# Side chains at the interface of a minibinder and an HPr family protein

The target was an HPr family phosphocarrier protein.

Target sequence: MISKKVTIKNPTGLHLRPAGLFCKMALEYESKITFRYRESEGNAKSVLSVLGACIKSGDTIEIVCEGKDESKALDAMVELVESGIGE

Starting minibinder sequence: QGPDDDSAEDIRWLLELALEEGANAFRDVLRMIAEENIDKRLVKKTALKVARENDNYRELKRIAEEIVQ

The predicted pose of the binder on its target:
């Protein structure tokens, strides 16, 4: 199990298209992928969970990956966020 | 104002992802989209198109018509 904190920097946060891209990236990996935000934890493979978290630009989340491909999964998710999630 | 391919594609994408979680997720995500300042005719048309491509069309159509007014 590995994790990393990342700050959301794209203008719309994890809303609509960025949320969908986040979820689609998570679905590429076999590992369990969750995100922690404030006092909550959500399934990164659930677009409803991602949208419902209402994560805004400037917020920091912790991405947690656990599985045989956890290192690749974490790297991909972190790189997606740091690239601005298509924004 | 006409349908924007990017907006319609984004709405379709989100609804298709939600449908993999079930009809309740489809309802909840559609409600979130409908609360945005987006052309409601575009939102409803897209939701109905997604519903039409699914085995559970009757239920999804009812949801789309209920949520987007």

All structures and outcomes here were computed rather than measured, so real binding may differ.

## Along the first helix

The first step, L17F in the binder's first helix, was predicted to impair binding severely. The original leucine lay against G20, K24 and V47 of the target, whereas the phenylalanine variant could not be placed on the target with confidence. Glycine has no side chain and can leave a shallow hollow on a helix, which here may have had room for leucine but not for a rigid aromatic ring. The starting design remained the reference, the best so far and the basis for the next substitution.

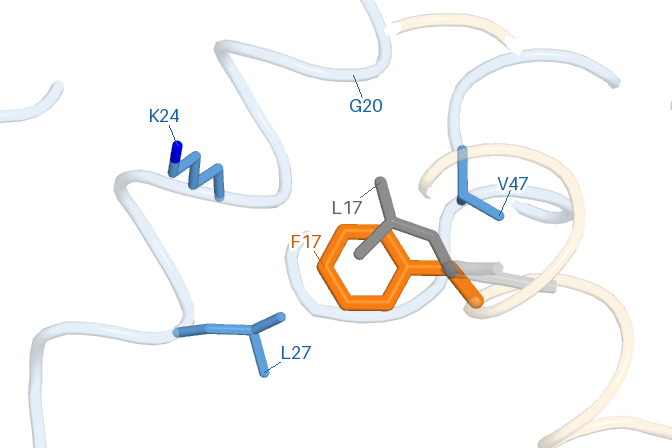
L17F, with the old side chain in gray, the new one in orange, and target residues G20, K24, L27 and V47 in blue. The close-ups each come from a single predicted structure, whose polar contacts are dashed; the discussion ignores those that don't recur across predictions.

With E20R, about a turn farther along the helix, the modelled interface improved. The glutamate had made no consistent contact with the target, but arginine rested against the target's L27. Although charged at its tip, arginine has a hydrocarbon stem that can cover a nonpolar neighbour, which may have contributed to the gain. This variant became the reference.

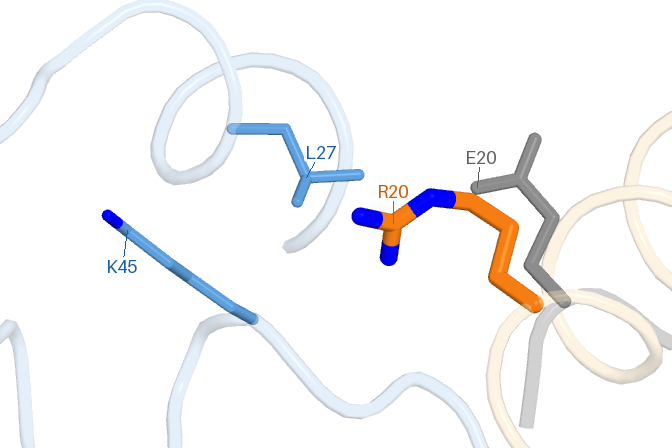
E20R beside target residues L27 and K45.

D4Y, in the binder's N-terminal loop, left computed binding about where it was. Neither aspartate nor tyrosine engaged the target steadily, which probably explains why so large a chemical change mattered so little. The reference kept D4.

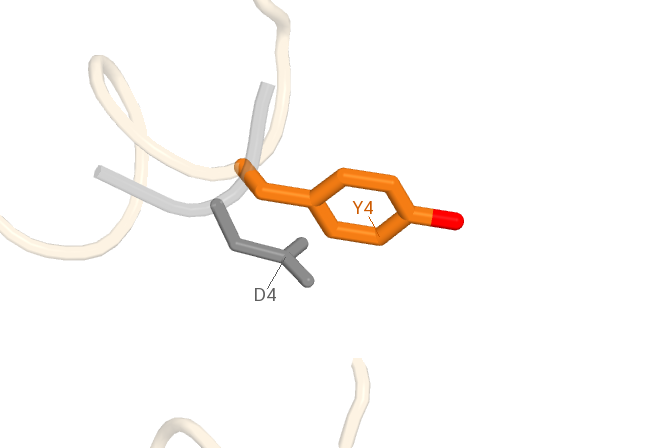
D4Y, with no target residue near enough to be drawn.

Back in the first helix, L17K made the modelled interface deteriorate sharply. Lysine still touched the target's V47 but gave up G20 and K24. Nearby contacts shifted too: the binder's W13 traded target L21 for C23, and its R20 left target L27. New contacts from the binder's L14 and V29 to target V47 did not compensate. A charged group was probably costly in this sheltered spot, and leucine stayed.

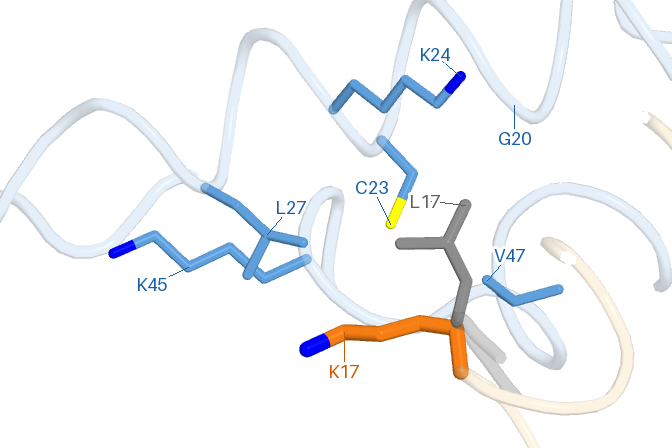
L17K among target residues including G20, C23, K24 and V47.

The next step, L14N, was neither superior nor inferior by the score. Like leucine, asparagine sat against L16 in a target loop, and it added a hydrogen bond to that residue's backbone. The polar bond may have offset the loss of nonpolar surface, but the substitution was not carried forward.

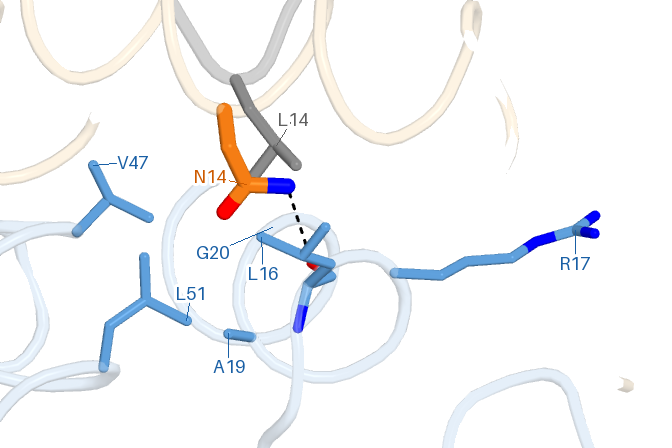
L14N with nearby target residues, including L16, R17, V47 and L51.

Computed binding went down with R20W. Arginine had leaned on the target's L27, while tryptophan found no lasting partner on the target. A large hydrophobic ring helps only if it can lie against something, and this one apparently could not follow the path of the flexible arginine. R20 was retained.

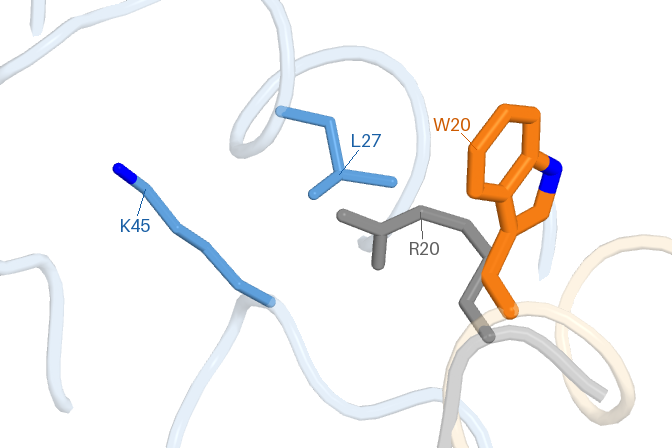
R20W near target residues L27 and K45.

## Around the target's S46, V47 and L48

A25I, in the binder's second helix, was far inferior by the score. Both alanine and isoleucine touched the target's L48, but in the variant the binder's E21 lost its hydrogen bond to the backbone of that leucine. One plausible reading is that the surfaces fitted closely over alanine's methyl group, and a bulkier, branched side chain disturbed the fit. The reference kept alanine.

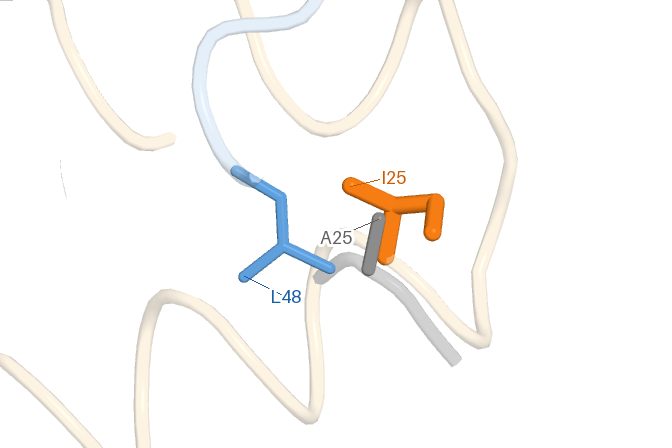
A25I next to target residue L48.

E21M, in the first helix, sent computed binding steeply down. The glutamate had nestled against the target's S46, forming hydrogen bonds with it and with the backbone of V47 and L48. Exposed backbone NH groups at the start of a helix are natural partners for a carboxylate. The methionine variant gave no reliable bound arrangement, so it is unclear whether the missing bonds or the long new side chain caused the drop. E21 stayed.

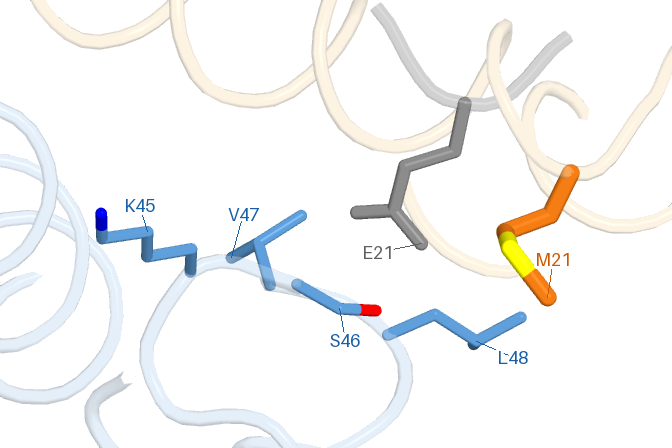
E21M alongside target residues K45, S46, V47 and L48.

## Facing the target's L16

L14D was predicted to impair binding. Aspartate preserved leucine's contact with the target's L16 and also touched its V47 and L51. Meanwhile, the salt bridge between binder D10 and target R17 disappeared, as did the contact between binder W13 and target G20. Since the similarly sized but neutral asparagine had been tolerated, the likely problem was a negative charge among nonpolar side chains. The variant was set aside.

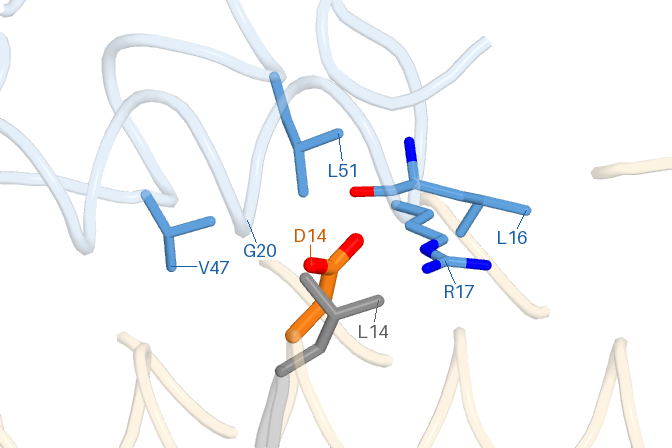
L14D with target residues L16, R17, G20, V47 and L51.

At the same position, L14Y caused a large deterioration of the modelled interface. Leucine had fitted against the target's L16, but with tyrosine the prediction no longer settled on a trustworthy complex. There were thus no new contacts to interpret, though the ring may simply have been too big for the space. The reference retained L14.

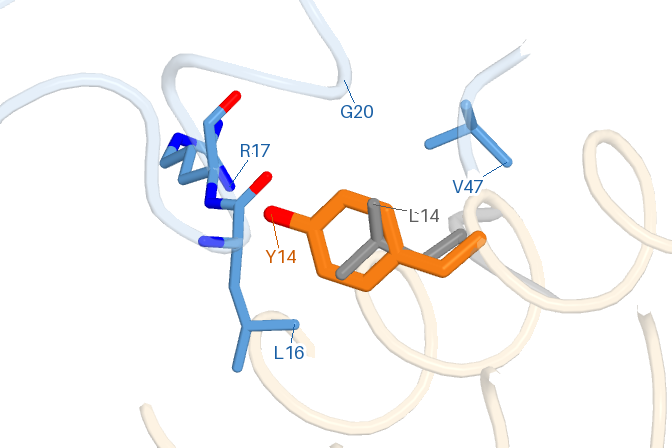
L14Y with target residues L16, R17, G20 and V47.

## The edge at the target's L27

R20Y came out inferior by the score and was not kept. Tyrosine lay against the target's L27, as arginine had, so the contacts alone do not explain the loss. Evidently, reaching that leucine was not the whole of arginine's advantage.

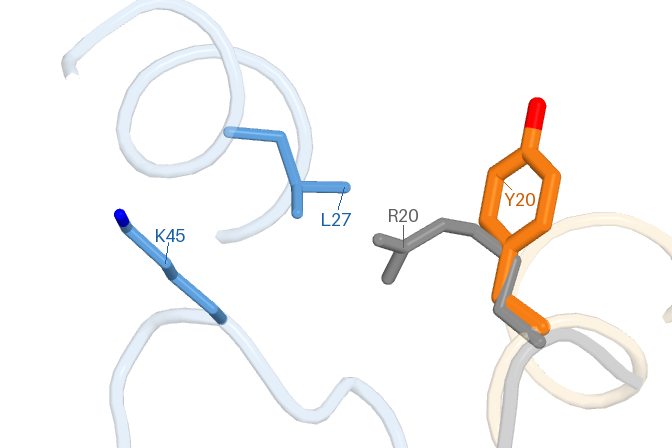
R20Y beside target residues L27 and K45.

When the substitution was R20K, computed binding also went down. Lysine preserved the positive charge but only grazed the target's L27. Taken together, the variants at this position suggest that arginine's reach and broad, flat charged tip offered something that neither a ring nor a positive charge alone supplied. Arginine remained in place.

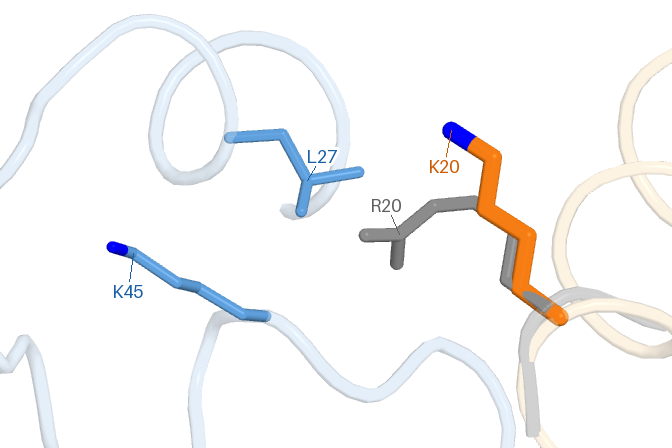
R20K in the vicinity of target residues L27 and K45.

## The target's H15 loop and the adjoining helix

E36N, in the binder's second helix, had little predicted effect on binding. Glutamate had formed a hydrogen bond to the target's H15 and rested against both H15 and L16. The shorter asparagine maintained the hydrogen bond and the L16 contact, suggesting that a negative charge was not required here. The reference was unchanged.

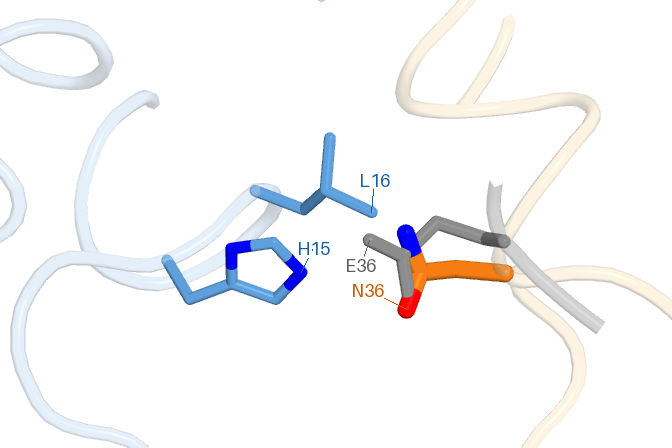
E36N facing target residues H15 and L16.

D6L, in the N-terminal loop, was predicted to improve binding. Where aspartate had no regular contact with the target, leucine reached the target's L16. Covering more of this hydrophobic side chain probably outweighed the accompanying losses: the binder's V29 moved off target L48 and L51, and its E21 lost the hydrogen bond to the L48 backbone. The new reference carried E20R/D6L.

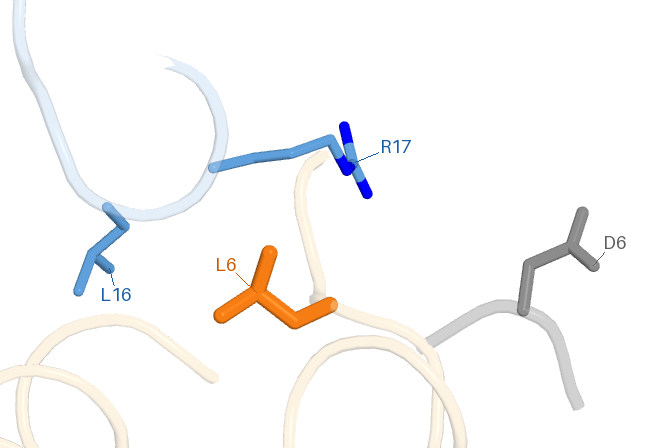
D6L near target residues L16 and R17, with the old binder laid onto the new pose.

Computed binding went up with W13M, in the first helix. Tryptophan had spread across the target's R17, G20, L21 and K24, and methionine covered the same stretch except for L21. Elsewhere, the binder's E21 regained its hydrogen bond to the backbone of target L48, and its E36 came against target L16. The slimmer, more flexible side chain may have let the binder sit more comfortably. M13 joined L6 and R20 in the reference.

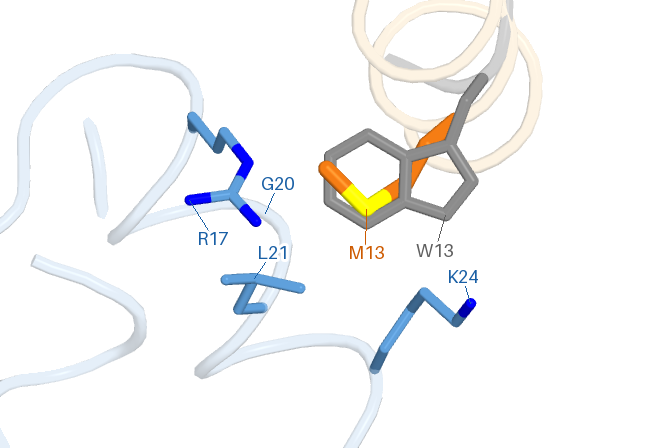
W13M across target residues R17, G20, L21 and K24.

## The binder's second and third helices

After M32K, in the second helix, the modelled interface was about as good as before. Methionine had rested on the target's L51, while lysine only brushed L51 and L16. Weakening this contact seemed to cost little, perhaps because the position was open enough for lysine's charge to stay in water. The substitution was not adopted.

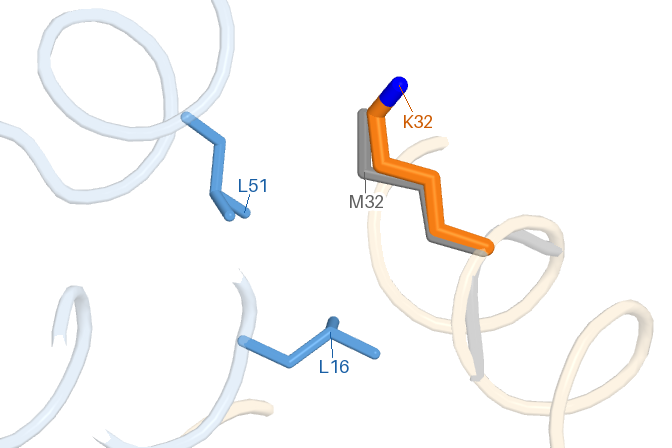
M32K with target residues L16 and L51.

A turn farther on, E36Y was roughly level with the reference by the score. Tyrosine continued to touch the target's L16 but lost the contact with H15, hydrogen bond included. Either that bond contributed little or the ring made up for it. E36 was retained.

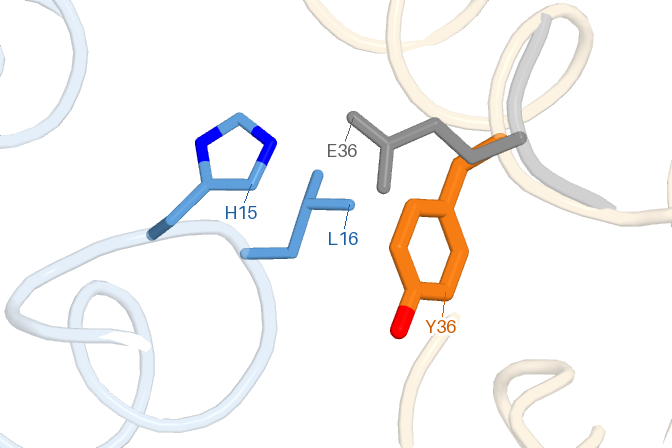
E36Y beside target residues H15 and L16.

T46I, in the binder's third helix, made no appreciable difference to computed binding. Neither threonine nor isoleucine held a contact with the target, so the added hydrophobic surface presumably had nothing there to cover. Threonine stayed.

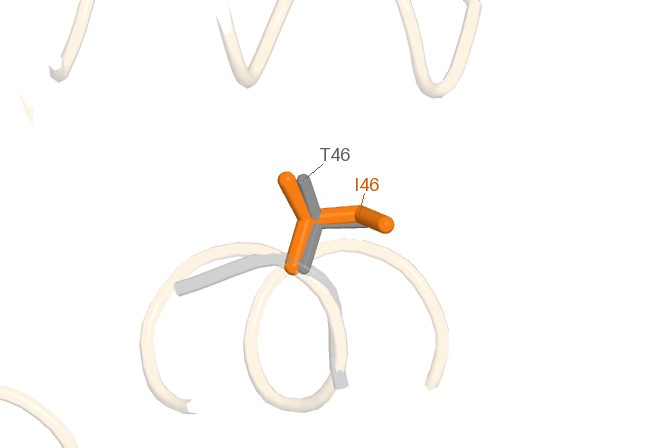
T46I, with no target residue close enough to appear.

## Opposite the target's S46

E21V left predicted binding essentially unchanged. Valine still sat against the target's S46, although its side chain could form none of glutamate's hydrogen bonds to S46 or to the backbone of V47 and L48. Those bonds therefore appeared dispensable in this reference, perhaps because removing water from a carboxylate offsets much of their benefit. Compact valine may have fitted where methionine did not, but E21M was tested before D6L and W13M, so the comparison is imperfect. The reference kept glutamate.

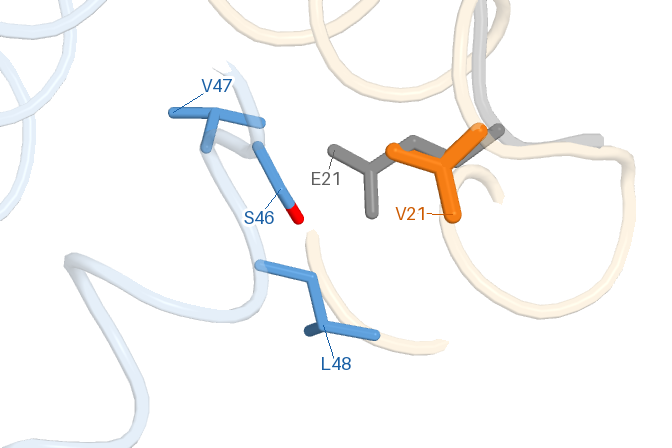
E21V alongside target residues S46, V47 and L48.

## The interface as a whole

The best design of the series carried D6L/W13M/E20R. It was far superior to the starting design by the score, and its interface was predicted with confidence.

Final sequence: QGPDDLSAEDIRMLLELALREGANAFRDVLRMIAEENIDKRLVKKTALKVARENDNYRELKRIAEEIVQ

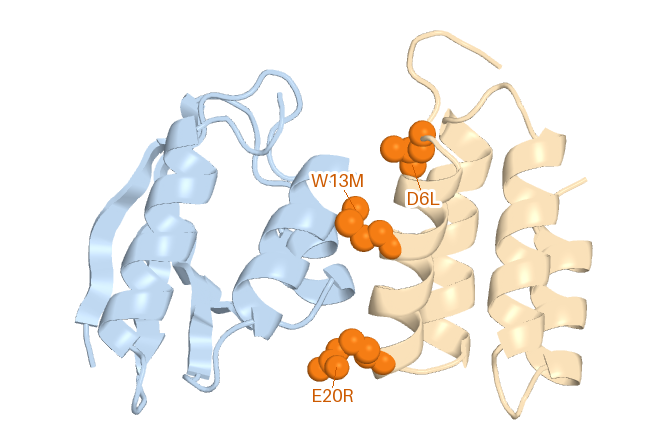
The whole final complex, with the target in pale blue, the binder in pale orange and the side chains changed by D6L/W13M/E20R as orange spheres.

Against this target, the predictions favor a first helix that presents medium-sized nonpolar side chains. The binder's L17 lay against target G20, C23, K24 and V47, and its M13 ran along target R17, G20 and K24. The binder's L14 and the loop residue L6 both covered target L16, with asparagine an acceptable alternative at position 14. Around this core, arginine was the best residue tried at binder position 20, beside target L27. The binder's D10 formed a salt bridge with target R17, though no step tested it directly.

Binder position 21 accepted either hydrogen-bonding glutamate or compact valine opposite target S46. Positions 32 and 36 tolerated the substitutions tried, as did positions 4 and 46 away from the interface. The predictions argue against extra bulk in the binder where the fit appears close, as with tyrosine at 14, phenylalanine at 17 or isoleucine in place of the small alanine at 25. They also disfavor methionine at 21, and charges within the nonpolar core, such as aspartate at 14 or lysine at 17.